# Mutations in a minibinder against a sigma factor 70 region 4 protein

The target was an RNA polymerase sigma factor 70 region 4 type 2 domain-containing protein.

Target sequence: MTHSEYSRLLAADRNRAHQALYDEYINYVYTIVFNRLRSCGTREDMGECVTDIFYEVFAHYDESMAVSEDIRGFIAAVAYRKSATFFRRLCRSSSRSVSLGDELTEMLPSDENISVNAELKEQRRILLELVDSLGEPDSTIIIQKFFYGRSAAEISKLVTLSPMMVRVRSSRALKKLRRLLTDKGITI

Starting binder sequence: MISKEVQQIRRIVKRYGVSGKIYIAGMLAYMLYVDELGDDDSEEAKKEFIEVFEEFVEEYVEKQR

Folding the sequences together gives this model.
Amino acid sequence: MTHSEYSRLLAADRNRAHQALYDEYINYVYTIVFNRLRSCGTREDMGECVTDIFYEVFAHYDESMAVSEDIRGFIAAVAYRKSATFFRRLCRSSSRSVSLGDELTEMLPSDENISVNAELKEQRRILLELVDSLGEPDSTIIIQKFFYGRSAAEISKLVTLSPMMVRVRSSRALKKLRRLLTDKGITI
Amino acid sequence: MISKEVQQIRRIVKRYGVSGKIYIAGMLAYMLYVDELGDDDSEEAKKEFIEVFEEFVEEYVEKQR
Repeated sequence: MTHSEYSRLLAADRNRAHQALYDEYINYVYTIVFNRLRSCGTREDMGECVTDIFYEVFAHYDESMAVSEDIRGFIAAVAYRKSATFFRRLCRSSSRSVSLGDELTEMLPSDENISVNAELKEQRRILLELVDSLGEPDSTIIIQKFFYGRSAAEISKLVTLSPMMVRVRSSRALKKLRRLLTDKGITI
Repeated sequence: MISKEVQQIRRIVKRYGVSGKIYIAGMLAYMLYVDELGDDDSEEAKKEFIEVFEEFVEEYVEKQR
């Protein structure tokens, strides 16, 4: 969606314009939020962050501040800033770890299951951190292709690259991920 | 929704109580397998990987007895 298209929809019907923007960009925004918060945030935290992003987009949109025809850049800027703020509050704040710890204690099964689940959770965290370290758009490509099973055509729309470039970047990013895991002592 | 294959790798590792390093190795092997399939990443091919992976984990556990 372009800035011109969105501005026209806003002038005609604000509620329809907001719904159209949400429907088009919800998956893109969720991808950015998930990539940032997956290591320490709950699904509820991600939902709250997504809600805050769209609220700011709807409240603070100004076409005169556009740097490109495509509104995607503005939405991405809001999403990156908001998700970074949530990350600092949830993942790097000592006060947040106390609250999360209480919730996890209530949900954990037996002591033996706690040890197995904790190690598995830690290894998933390590993998996802290494995927995140690949940077954008490669971290999104890996997540969407291999964890969500999306096609190169679907991913190309999310990352604004041709399907061919998505395939090329995916293969290169996976080879880099393999090297990173080898450096951590994980080989096939 | 996370793919069935990713969920199954996690369930197999948990079911057999193996090290979380086996989870990472399984995920890497899965991603390499899907990458080599390219456009022919059918449900049947992915299901075959999961069957082979579970056999590997079963054998791994048996050797540790």

All structures and binding outcomes here were predicted by computation, and none was checked by experiment.

## S19->A

S19->A, in a binder loop, made predicted binding far worse. The serine had formed a hydrogen bond with target E119, and the mutant could not be placed reliably on the target. Alanine has no hydroxyl, so the loss of a polar partner for E119 was a possible cause. The starting design remained the running best.

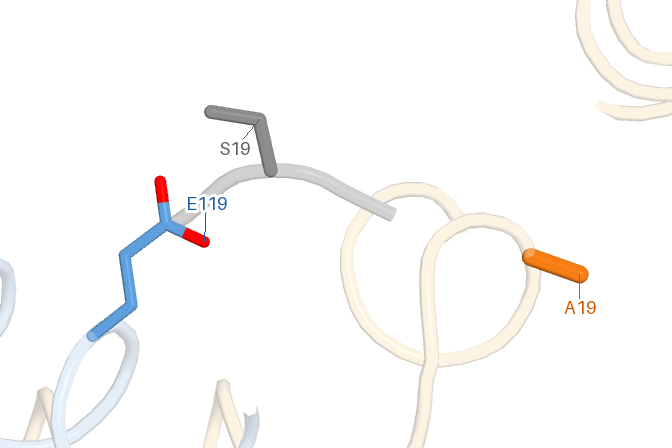
S19->A near target E119, with the mutant laid onto the earlier pose, the old side chain in gray, the new one in orange and the target residue in blue. In every panel, a dashed line is a polar contact in that particular model; a bond that most other predictions lack is treated as absent in the text.

## D35->L

Compared with the running best, the binder carrying D35->L showed a loss of predicted affinity. In binder helix 2, D35 had hydrogen-bonded to target S171 and rested against S171 and L174. Leucine kept that packing and reached target F146, but it could not form the hydrogen bond, and binder L32 lost contact with target R178. The position seemed to suit a small polar residue better than a larger hydrophobic one, and D35 stayed.

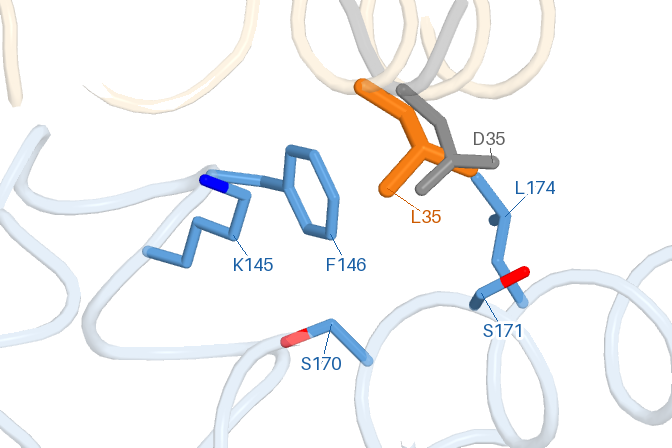
D35->L with target K145, F146, S170, S171 and L174.

## D40->E

The D40->E mutant was predicted to bind about as well as the running best. Neither acid made a lasting contact with the target from this binder loop, so the extra length probably had little to act on. The mutation was not kept.

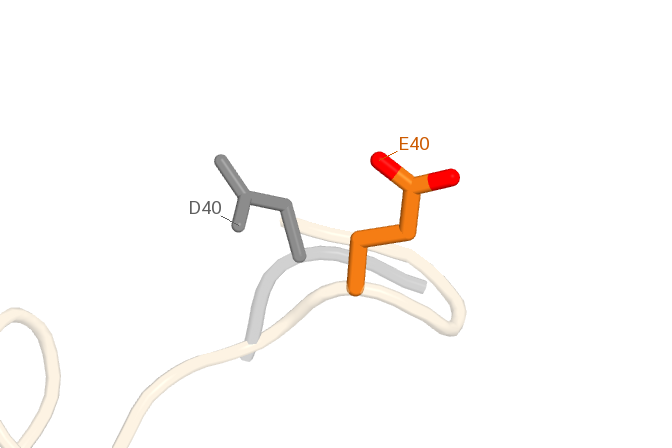
D40->E, with the old binder laid onto the new pose and no target residue close enough to draw.

## M31->W

Versus the running best, M31->W bound far worse in the prediction. From binder helix 2, methionine had nestled among target F146, L174 and L177, whereas the mutant had no dependable binding mode. Tryptophan is also hydrophobic, but its broad, rigid rings probably could not fit where a slender, flexible chain had. M31 was retained.

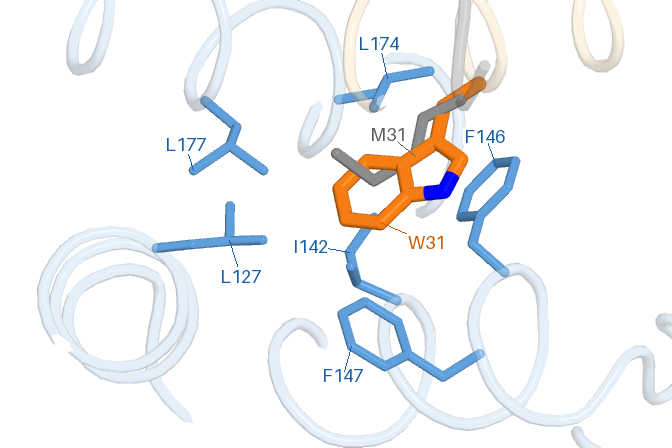
M31->W with target L127, I142, F146, F147, L174 and L177.

## K14->L

With K14->L, the binder was expected to bind more tightly. The lysine in binder helix 1 had only grazed target N117 and L120, while leucine settled against both. A compact hydrophobic side chain probably covered L120 better than a long one with a charged tip that favors water. This mutant became the running best.

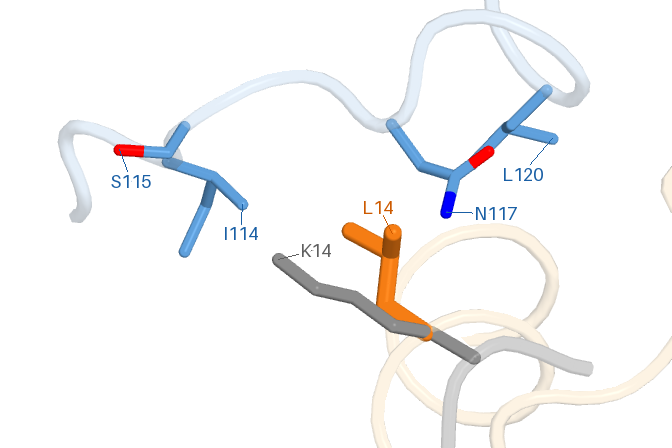
K14->L with target I114, S115, N117 and L120.

## L28->G

When the binder took on L28->G, its predicted engagement with the target was severely impaired. L28, in helix 2, had lain against target R178, L181 and I188, and no convincing complex emerged without it. Glycine removes the whole side chain and tends to destabilize helices, and either effect could have contributed. The mutation was dropped.

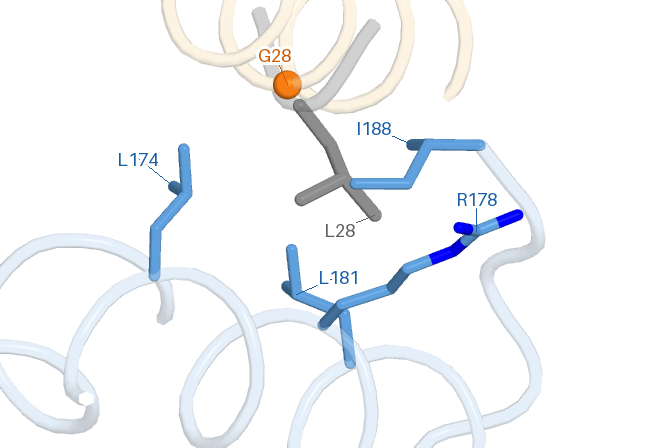
L28->G with target L174, R178, L181 and I188.

## S19->H

S19->H left predicted binding about the same. Histidine formed a hydrogen bond from the binder loop to target E119, as serine had. Together with the alanine result, this suggested that the ability to form a hydrogen bond mattered more here than size. The running best kept S19.

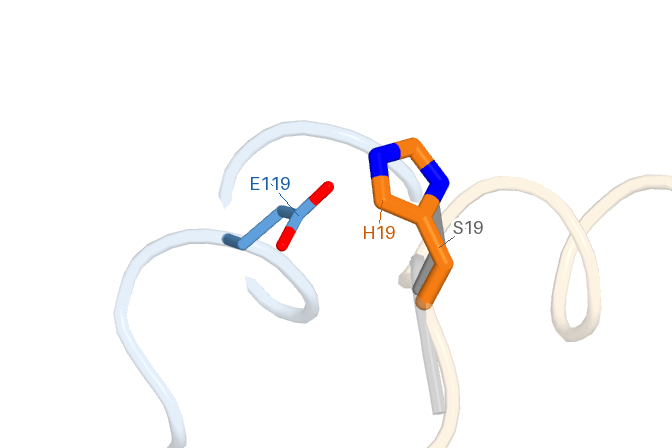
S19->H with target E119.

## M31->W in the binder carrying L14

Compared with the running best, which now included L14, the binder carrying M31->W showed a large loss of predicted affinity. Methionine's contacts with target F146, L174 and L177 again gave way to an uncertain placement of the binder. The improvement in helix 1 evidently could not offset the bulky ring, and M31 stayed.

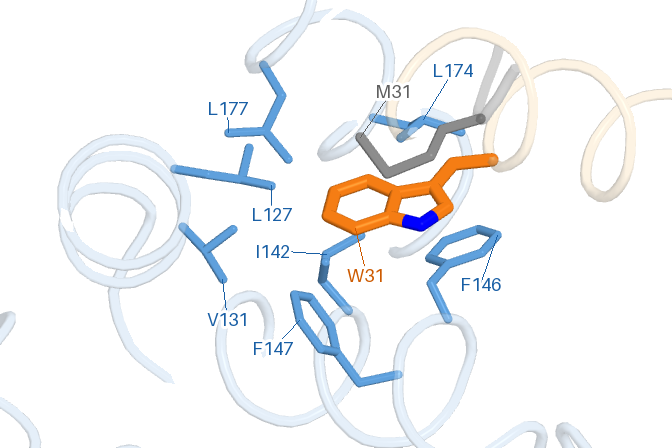
M31->W with target L127, V131, I142, F146, F147, L174 and L177.

## V13->D

The V13->D mutant was predicted to bind worse. Both residues only brushed target L120 from binder helix 1. Elsewhere, binder G20 lost its backbone hydrogen bond to target E119, while binder S19 and I24 gained contacts with target E119 and I126, respectively. These shifts did not clearly explain the result, although aspartate is a poor helix former and put a charge near a hydrophobic residue. V13 was retained.

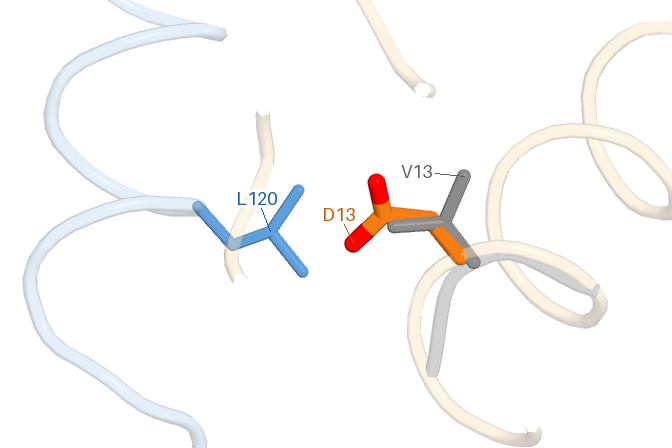
V13->D near target L120, with the old binder laid onto the new pose.

## L32->M

Versus the running best, L32->M bound about equally well in the prediction. In binder helix 2, leucine had contacted target L174, R178 and I188, and methionine held on to R178 and I188. Another hydrophobic chain of similar size appeared to be enough, even without the L174 contact. The mutation was not carried forward.

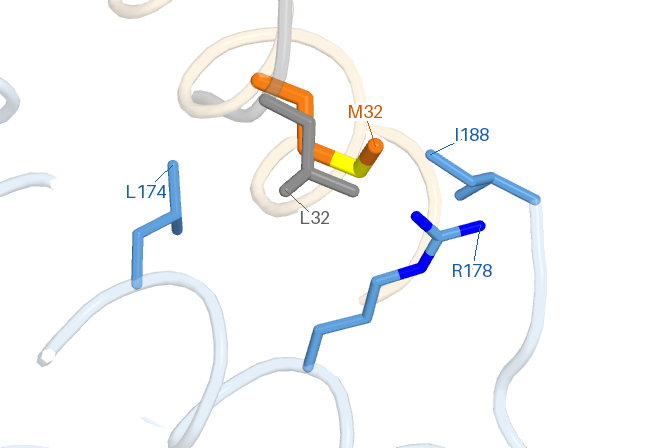
L32->M with target L174, R178 and I188.

## A25->Q

With A25->Q, the binder was expected to bind more tightly. The alanine in binder helix 2 had scarcely reached target I186, T187 and I188. Glutamine formed a hydrogen bond to the backbone of T187, and binder L14 also gained a contact with target L108. Loops often leave backbone groups unpaired, which may be why a longer polar side chain suited this stretch of the target. The mutant, carrying L14 and Q25, became the running best.

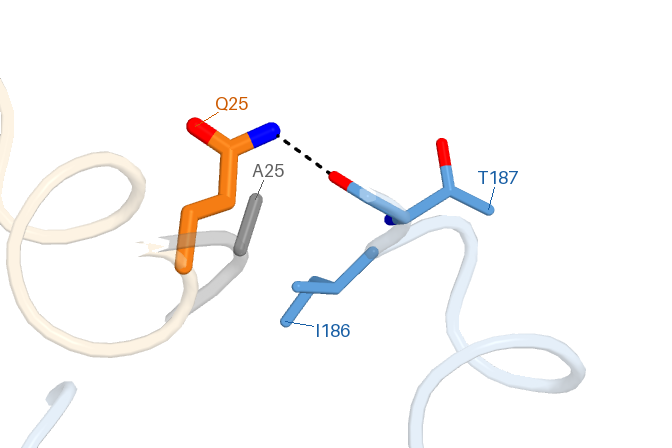
A25->Q with target I186 and T187.

## L32->Q

When the binder took on L32->Q, its predicted engagement was impaired. Leucine had sat against target L174 and R178, but glutamine only skimmed them. Binder A29 also lost contact with target I188, and a new salt bridge between binder D35 and target K145 did not make up the difference. Since methionine had been tolerated, polarity was the likely problem. L32 stayed.

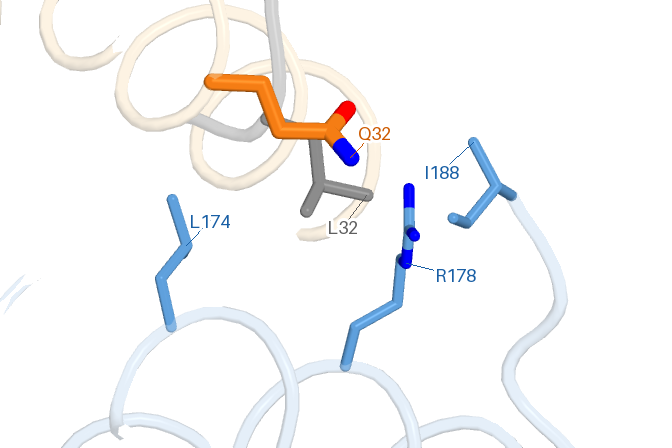
L32->Q with target L174, R178 and I188.

## I24->V

I24->V improved predicted binding. From binder helix 2, valine touched the same target residues as isoleucine: Q123, L127, L181 and I186. Meanwhile, binder L14 lost its contact with target L108, and binder D35 lost its hydrogen bond to target S171. The smaller side chain may have fitted more easily, but the contacts did not explain the gain. V24 joined L14 and Q25 in the running best.

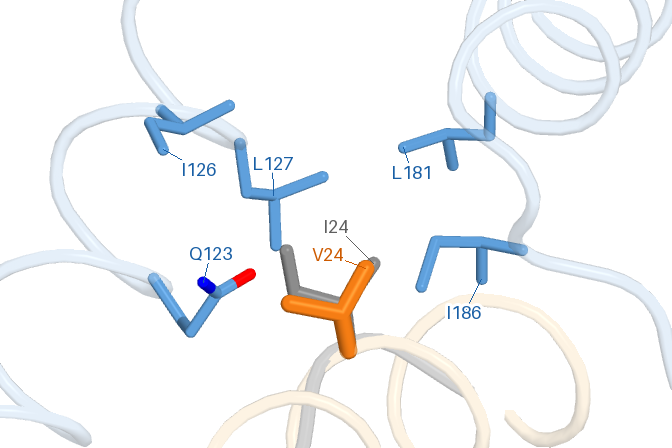
I24->V with target Q123, I126, L127, L181 and I186.

## G20->A

Compared with the running best, the binder carrying G20->A showed a loss of predicted affinity. The glycine in binder helix 2 had formed a backbone hydrogen bond to target E119. Alanine instead pressed against target E119 and Q123, so its methyl group may have kept the backbone from approaching closely enough. G20 was retained.

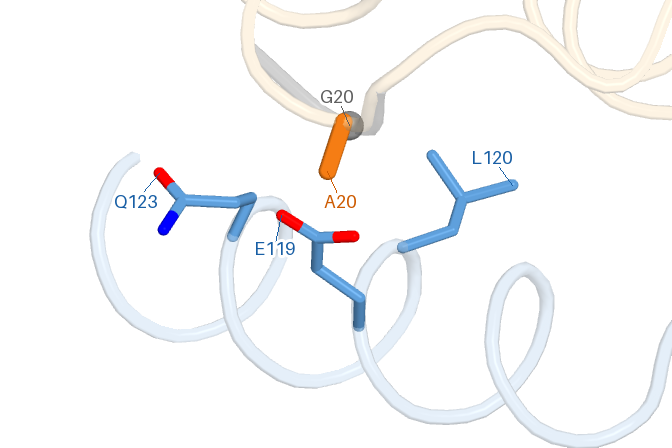
G20->A with target E119, L120 and Q123.

## M31->R

The M31->R mutant was predicted to bind far worse. Methionine had fitted against target F146, L174 and L177, while arginine yielded no trustworthy bound arrangement. Burying a large charged group among these hydrophobic residues was probably costly. Along with the tryptophan results, this pointed to a site sensitive to both size and polarity. The mutation was dropped.

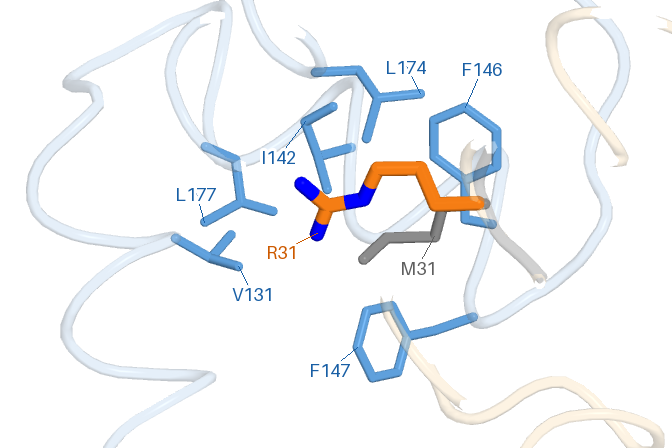
M31->R laid onto the earlier pose, with target V131, I142, F146, F147, L174 and L177.

## Q7->L

Versus the running best, Q7->L bound about equally well in the prediction. Neither residue engaged the target consistently from binder helix 1. Binder D35 regained its hydrogen bond to target S171 and lost its contact with target F146. The added hydrophobic surface apparently found nothing to cover, and Q7 stayed.

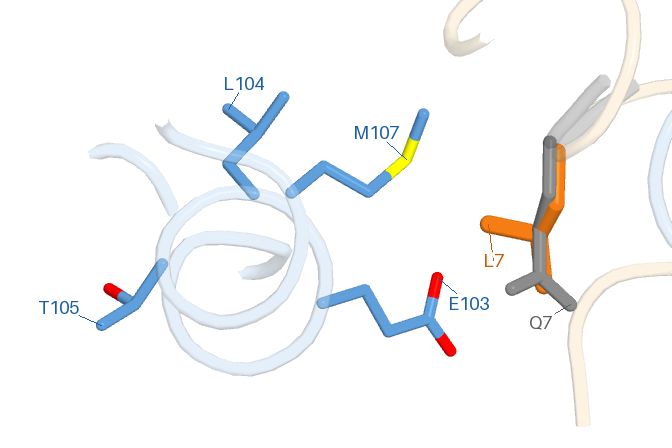
Q7->L with target E103, L104, T105 and M107.

## K14->L, I24->V and A25->Q together

The overall best design carried K14->L, I24->V and A25->Q. It was predicted to bind far better than the starting design, and its interface was modelled with confidence.

Final binder sequence: MISKEVQQIRRIVLRYGVSGKIYVQGMLAYMLYVDELGDDDSEEAKKEFIEVFEEFVEEYVEKQR

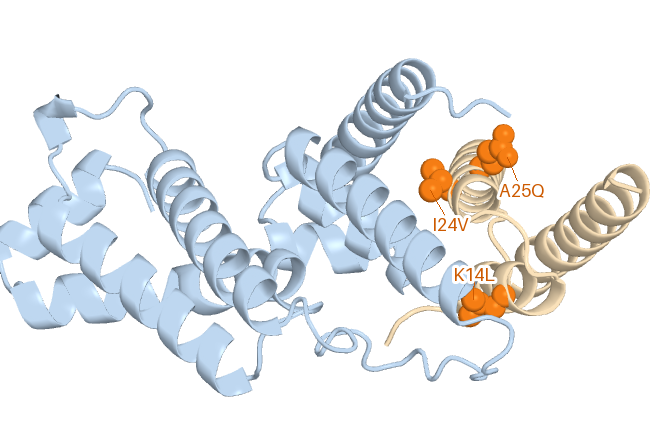
The whole final complex, with the target in pale blue, the binder in pale orange and the side chains changed by K14->L, I24->V and A25->Q as orange spheres.

## What the predictions favored

Binder helix 2 carried most of the interface. Its Y23, V24, M27, L28, M31, L32 and V34 covered a largely hydrophobic target surface that included L120, L127, F146, F147, L174, L177, L181, I186 and I188. The predictions favored slender, nonpolar methionine at binder position 31, leucine at 28, valine over isoleucine at 24, and leucine or methionine at 32. In helix 1, leucine at 14 extended the packing to target M107, N117 and L120. Binder I2, S3 and V6 met the target around F147 and Y148, but like Y23, M27 and V34 they were never varied.

Around this core, the predictions favored glutamine at binder position 25 to reach the target T187 backbone, glycine at 20 for a close approach to target E119, and aspartate over leucine at 35. Serine or histidine suited position 19. The side-chain hydrogen bonds of S19 and D35 were not among the final contacts, so those bonds alone may not explain either preference.

The changes to avoid most were bulk or charge at binder position 31, loss of the side chain at 28, and alanine at 19. Glutamine at 32, aspartate at 13, alanine at 20 and leucine at 35 carried smaller but clear predicted costs. The mutations at 7 and 40, which had no lasting hold on the target, made little difference.